Side-chain replacements in a minibinder against a HerA barrel domain

The target is a helicase HerA barrel domain-containing protein from Chloroflexota.

Target sequence: MLIGKIVSSNSHVEYLCQVYAAGETEPIPQPADYGFGTFVAIEESDGAELVGVIYDTTLVNPEFGSLGPRLSPQEDLRVFTPDYIVERVTLVGVVALGAMGPNGTVHQGVPAVATTIDAHVRRLAADEIRTFHRVDGGLQLAYLPMLAGMRSPLTPYLMLDVIARVMHLFPEEAPRLALLSDNLAWKARVEPVG

Starting binder sequence: SNNIMGFSIKELADVIKASLTGEEREELKKLLLNAKDDPEALADFLKRVYESADEKGQDALNALSIIAFNGLGAPNSDFGEMFREFIKEFQQ

This is the structural model for those sequences.
Amino acid sequence: MLIGKIVSSNSHVEYLCQVYAAGETEPIPQPADYGFGTFVAIEESDGAELVGVIYDTTLVNPEFGSLGPRLSPQEDLRVFTPDYIVERVTLVGVVALGAMGPNGTVHQGVPAVATTIDAHVRRLAADEIRTFHRVDGGLQLAYLPMLAGMRSPLTPYLMLDVIARVMHLFPEEAPRLALLSDNLAWKARVEPVG
Amino acid sequence: SNNIMGFSIKELADVIKASLTGEEREELKKLLLNAKDDPEALADFLKRVYESADEKGQDALNALSIIAFNGLGAPNSDFGEMFREFIKEFQQ
């Protein structure tokens, strides 16, 4: 399923993706298709793909630029119409977790090559998520240190959501993943109370 | 690099030692040697000592949790080597 296209980057690993609207793709992405913690692939030109996860969603109305509230109401009545709301742009933040090569090679961590503007972003299938996490003959979450370094207030929740998604796909590893998740959950708590 | 969450393996060991009492250090030494057979006991220990550590100590304990998970799950990986190196540094 196509989600959208890369419209900018904030760093080597952090990208902004504009979600496709009606008429741009089929099927049309729904909010549940690009939720927090969704694994995605960012298409590259030579058959390699960046693997990332959605960590933020922003709704932008292009007509709300830098201008503040209007004092003269009549020209602004269209701001409250359904048509104006329907024209919103949905942007998702994507952080790169690694890459998959055309030969089935997997790398977790900071990818060697950044993506380009207009690269397509698609949701990963379950089998692709499984392949990405089998590195060096075992299940790995080697990208977790990179996520911890993001210093976003949402980072602890992202790490837990990613672990939960991987637990669902690797049921034999779920007890071990739960131990890791439980240990990392202390960082996500606002106030630990005994 | 060889750093994990801003720590070298030696620094990680030193920070964790500084965050523990002498009795807790001896307990962790034993838990690390048995981690393959009893990862739950190691995880329970790390959870138990987390709240008493300062922010740097808490970051170090999280880094150790990640190294142990990846290293035990894939012993031949770079994280497997990091976990074995950590155990050596911590036993010192």

All structures and effects on binding described here are computed predictions, not experimental measurements.

The first variant has alanine in place of the binder's Ser65, which hydrogen-bonds to the target's Asn183 from helix 4. The modelled interface improves, and this design becomes the current lead. Ala65 rests against Asn183 without the hydrogen bond, suggesting that a small nonpolar side chain suits the site better than a hydroxyl.

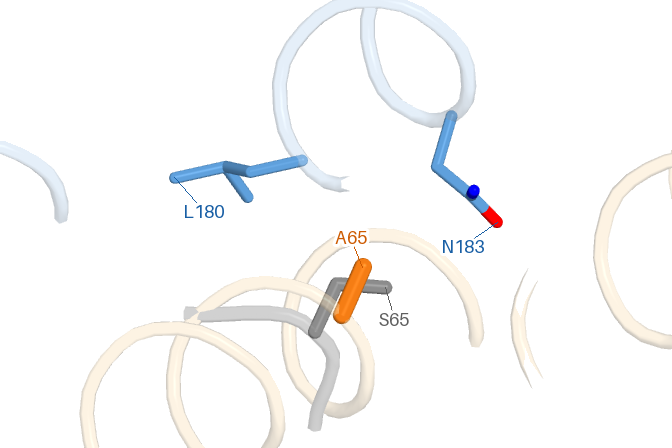
Alanine in place of Ser65 near target Leu180 and Asn183, with the old side chain gray, the new one orange and target residues blue. Throughout, dashed lines are the polar contacts of just the one model drawn; only those that persist from model to model count as bonds in the text.

Glutamate is then tried in place of Asp14, a helix 1 residue with no persistent target contact. The replacement is predicted to be harmless but brings no gain, so the lead stands. Glu14 keeps the charge and likewise stays off the target.

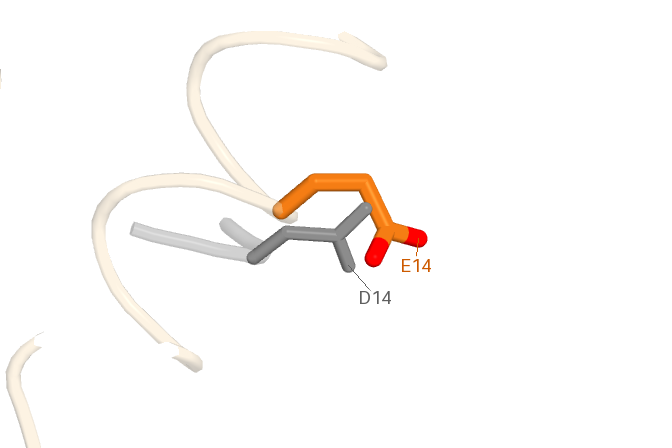
Glutamate in place of Asp14, with no target residue close enough to draw.

Another variant combines methionine in place of Ile4, phenylalanine in place of Leu46 and valine in place of Asn70. Ile4 lies against target Pro145, Leu46 grazes Asn183, and Asn70 lightly touches Leu141 and nearby residues. Predicted affinity decreases. Met4 retains Pro145, Phe46 meets Asn183, and Val70 contacts Leu141 and makes a backbone hydrogen bond to Arg176. However, the binder's Lys47 and Ala65 lose Asn183, and its Ile66 loses Pro145. The new side chains may displace their neighbors, though none can be blamed individually.

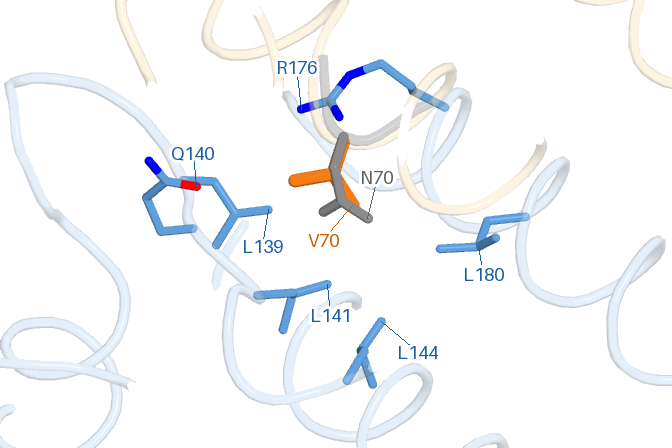
Valine in place of Asn70, with target Leu141, Arg176 and surrounding residues.

Next come aspartate in place of Glu40, alanine in place of Glu51 and glutamate in place of Gly73. The original residues respectively contact target Leu179, contact Trp186, and skim Gly138 and Arg176. This variant is far inferior by the score. It cannot be placed reliably on the target, so there are no contacts to explain the result.

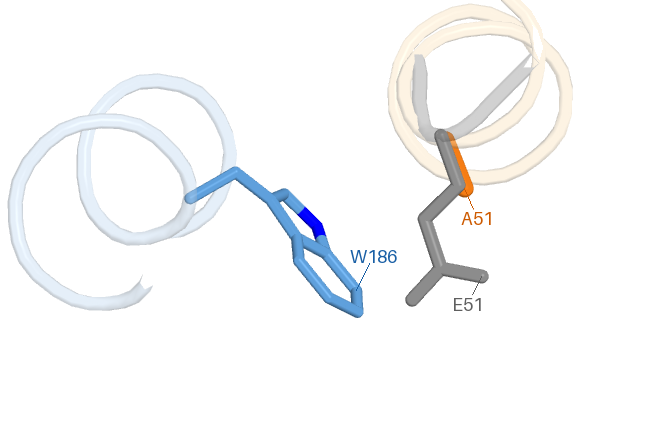
Alanine in place of Glu51 beside target Trp186, with the variant overlaid on the earlier design's pose.

Serine in place of Thr21, proline in place of Ala65 and lysine in place of Glu81 are tested together. Of the old residues, only Ala65 consistently touches the target, at Asn183. The combination is predicted to stabilize the complex, and all three replacements pass into the current lead. Pro65 keeps the Asn183 contact, while Ser21 and Lys81 make no steady contact. The binder's Phe69 trades Leu179 for packing against Leu139, Leu141 and Arg176, and its Lys47 leaves Asn183. Proline may adjust helix 4 and seat Phe69 better, but its contribution is not isolated.

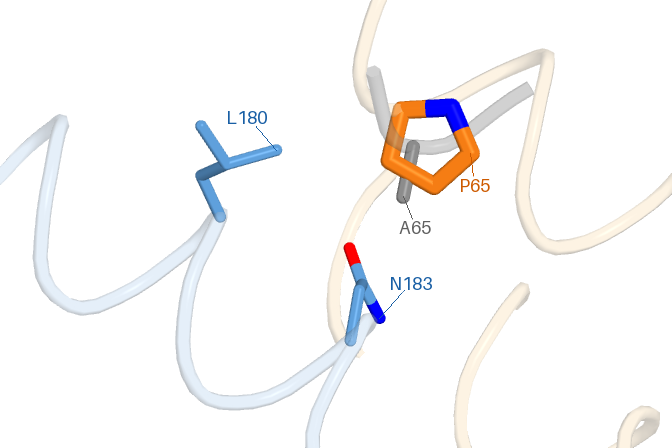
Proline in place of Ala65, near target Leu180 and Asn183.

The following variant has valine in place of Ile66, which nestles against target Leu144, Pro145 and Leu184. Predicted affinity decreases sharply. Val66 only brushes Leu180, the binder's Phe69 loses Leu139 and Leu141, and the salt bridge from binder Asp59 to target Lys187 disappears. Although just one carbon smaller, valine apparently cannot fill this hydrophobic site.

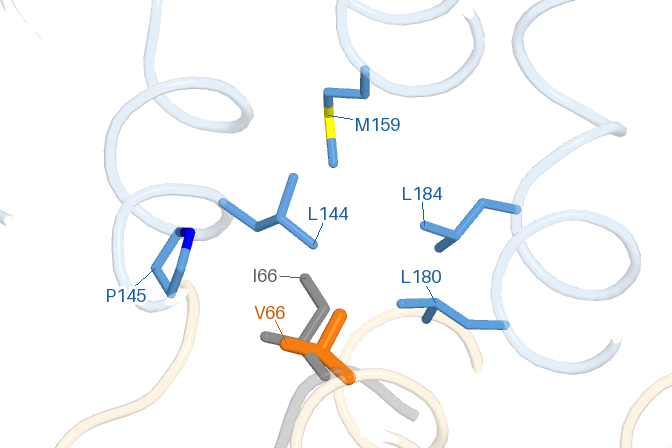
Valine in place of Ile66, among target Leu144, Pro145, Leu180 and Leu184.

Serine is also tried in place of Ile66, on the same nonpolar surface. The modelled interface deteriorates greatly. Ser66 retains only Pro145, the Asp59 salt bridge is lost, and the binder's helix 3 shifts toward target Pro175. Being small and polar, serine probably leaves the target's leucines poorly covered.

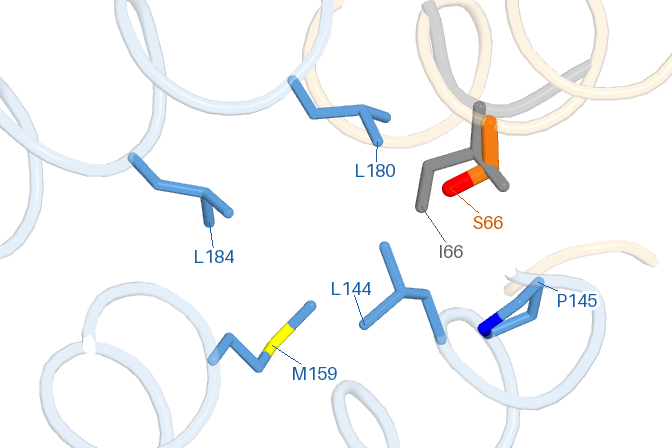
Serine in place of Ile66, facing target Leu144, Pro145 and Leu184.

Glutamate is next put in place of Phe69, whose ring lies among target Leu139, Leu141, Arg176, Leu177 and Leu180, and whose backbone hydrogen-bonds to Arg176. The replacement is predicted to be very harmful. Glu69 keeps that bond and adds a salt bridge to Arg176, but gives up Leu139 and Leu141. The ion pair seemingly cannot repay the lost packing and the cost of placing a charge among leucines.

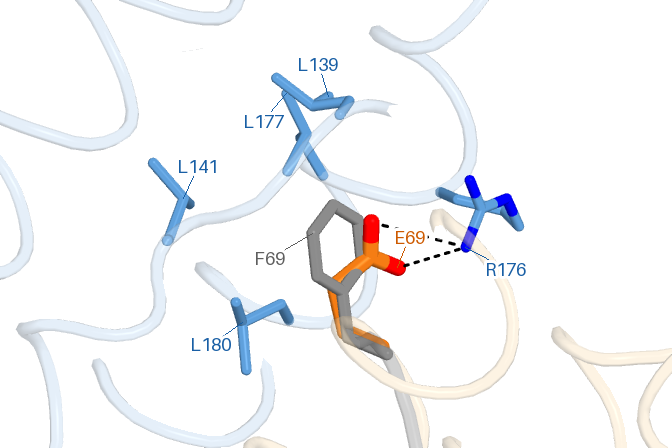
Glutamate in place of Phe69, with target Arg176 and the surrounding leucines.

In helix 3, threonine is tested in place of Pro39, which sits against target Leu179. By the score, the variant is greatly inferior. Thr39 still touches Leu179, so the local contact does not explain the drop. Farther away, the binder's Phe69 loses Leu139 and Leu141 and Asp59 loses its salt bridge, hinting that the rigid proline helps set the binder's position.

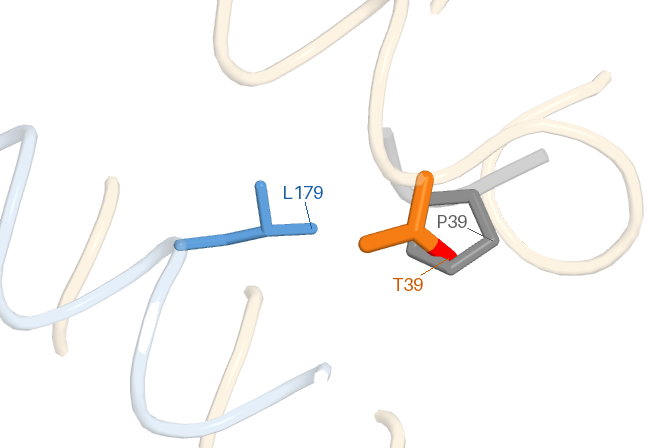
Threonine in place of Pro39, beside target Leu179.

A further variant carries aspartate in place of Glu40, glycine in place of Asn70 and methionine in place of Gly73. In the lead, Glu40 contacts target Leu179, Asn70 lies against Leu141 and hydrogen-bonds to its backbone, and Gly73 skims Gly138 and Arg176. The set is predicted to destabilize the complex severely. No dependable binding geometry emerges. Removing the asparagine side chain or crowding position 73 could contribute, but the effects cannot be separated.

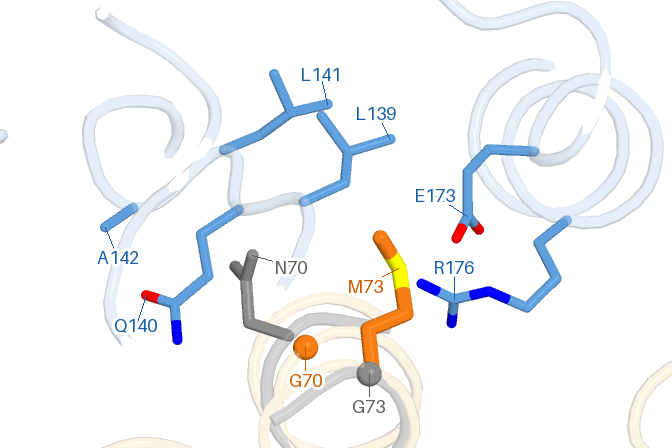
Glycine in place of Asn70 and methionine in place of Gly73 near target Leu141 and Arg176, overlaid on the earlier design's pose.

Tryptophan is then introduced in place of both Met5 and Ile66, with methionine in place of Asn70. Met5 covers target Pro145 and Ala148, Ile66 occupies its hydrophobic site, and Asn70 bonds to Leu141. Predicted affinity decreases steeply. Trp5 keeps only Ala148. Trp66 hydrogen-bonds to the Leu141 backbone and touches Ala142, Leu144, Pro145 and Leu180, while Met70 lies along Gln140 to Ala142 without the old hydrogen bond. Helix 3 shifts and the Asp59 salt bridge breaks, so the combined bulk may push the binder out of position.

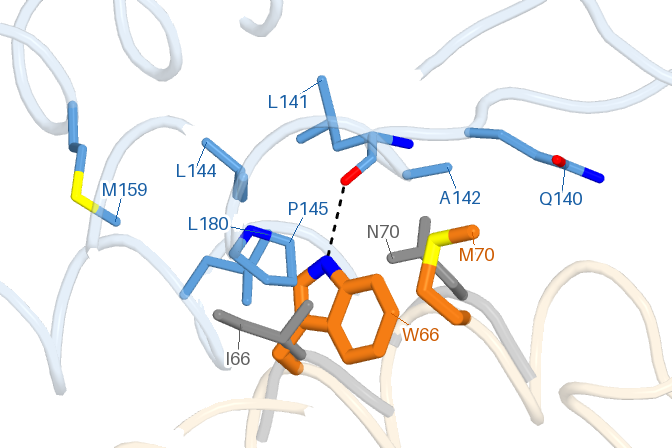
Tryptophan in place of Ile66 and methionine in place of Asn70, with target Leu141, Leu144 and Pro145.

The next combination is aspartate in place of Glu40, phenylalanine in place of Tyr50 and aspartate in place of Asn62, whose original partners are target Leu179, Trp186 and Leu184, respectively. The modelled interface deteriorates markedly. Asp40 merely grazes Pro175, and Phe50 keeps Trp186. Asp62 pairs with Lys187, but the binder's Asp59 loses that partner and Ile66 loses Leu184. The new salt bridge may simply replace the old one at the expense of packing.

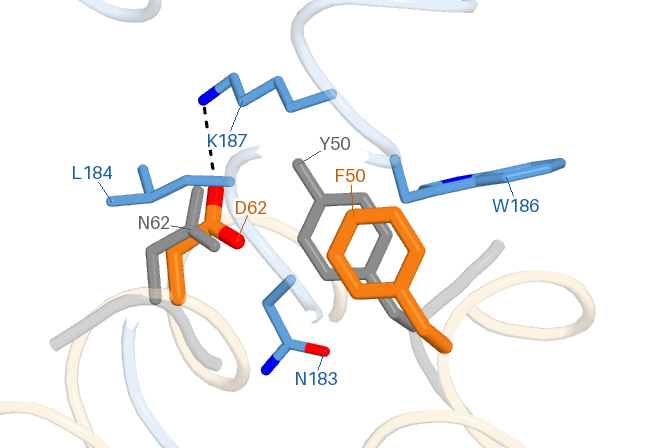
Aspartate in place of Asn62 and phenylalanine in place of Tyr50, near target Leu184, Trp186 and Lys187.

Methionine is tried in place of Phe69, the ring among the target's leucines. It is predicted to be harmful, though less so than glutamate. Met69 preserves most contacts and adds Leu179, but loses Leu139, while the binder's Glu40 moves from Leu179 to Pro175. A flexible nonpolar chain appears to be only a partial substitute for the broad ring.

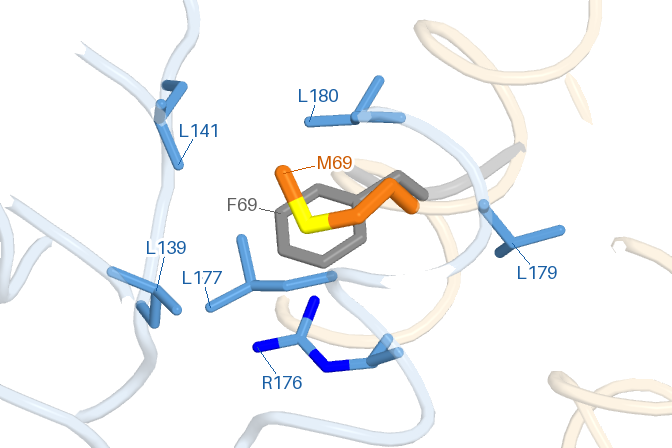
Methionine in place of Phe69, among target Leu139, Leu141, Arg176 and Leu180.

Another variant has aspartate in place of Asn70, the partner of the target's Leu141 backbone. Predicted affinity decreases greatly. Asp70 retains a hydrogen bond there and gains a salt bridge to Arg176, yet the binder's Asp59 loses Lys187, Ile66 loses Leu184 and Phe69 loses Leu139. Since aspartate and asparagine are similar in shape, the charge is the likely cause, perhaps by drawing helix 4 toward Arg176.

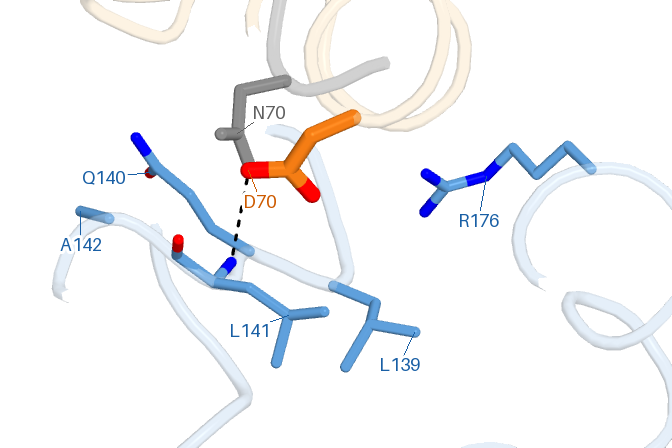
Aspartate in place of Asn70, with target Gln140, Leu141 and Arg176.

Aspartate in place of Glu40 is also combined with histidine in place of Phe69 and isoleucine in place of Leu72. Glu40 contacts target Leu179, Phe69 fills the leucine-rich site, and Leu72 brushes Arg176. The variant is inferior by the score. Asp40 keeps Leu179, and Ile72 has no lasting contact. His69 hydrogen-bonds to Asn183 but loses Leu139, Leu141 and Leu177, and the binder's Asn70 detaches from Leu141. A smaller, more polar ring plausibly fits less well, although the other replacements may contribute.

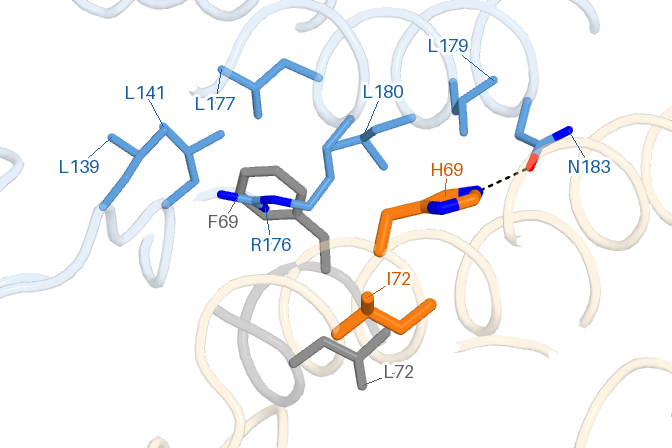
Histidine in place of Phe69 and isoleucine in place of Leu72, near target Arg176, Leu180 and Asn183.

The best design overall carries Ser21, Pro65 and Lys81. It is far superior to the starting binder by the score, and its interface is predicted with confidence.

Final binder sequence: SNNIMGFSIKELADVIKASLSGEEREELKKLLLNAKDDPEALADFLKRVYESADEKGQDALNALPIIAFNGLGAPNSDFGKMFREFIKEFQQ

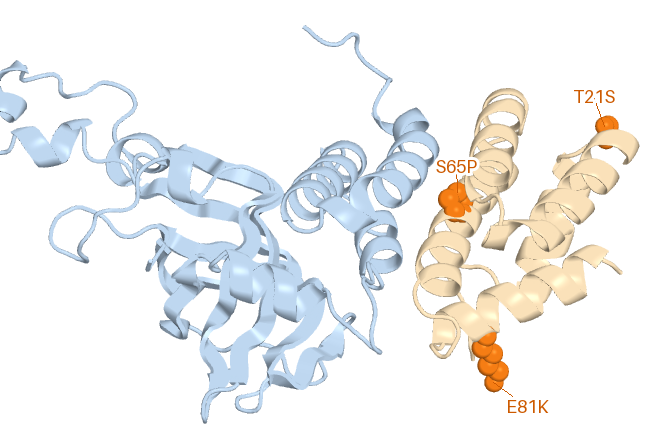
The final complex, with the target pale blue, the binder pale orange and side chains that differ from the start as orange spheres.

For this target, the predictions favor a binder whose helix 4 fits closely against hydrophobic sites. They favor isoleucine at 66 against target Leu144, Pro145 and Leu184, phenylalanine at 69 among the leucines around Arg176, neutral asparagine at 70 for the Leu141 backbone, and a small nonpolar residue at 65 beside Asn183. In helix 3, proline is preferred at 39, against Leu179. The best model also covers target Pro145 with Ile4, Met5 and Phe79, flanks Trp186 with Tyr50 and Glu51, and forms salt bridges from Lys47 to Asp182 and Asp59 to Lys187, though these roles are not individually tested.

The predictions disfavor shrinking residue 66 or placing acids at 69 or 70, even when they pair with target Arg176. Aspartate at 40 and larger residues at 73 are suspect, but appear only alongside other replacements. Throughout, preserving the fit of the nonpolar side chains seems more valuable than adding a salt bridge.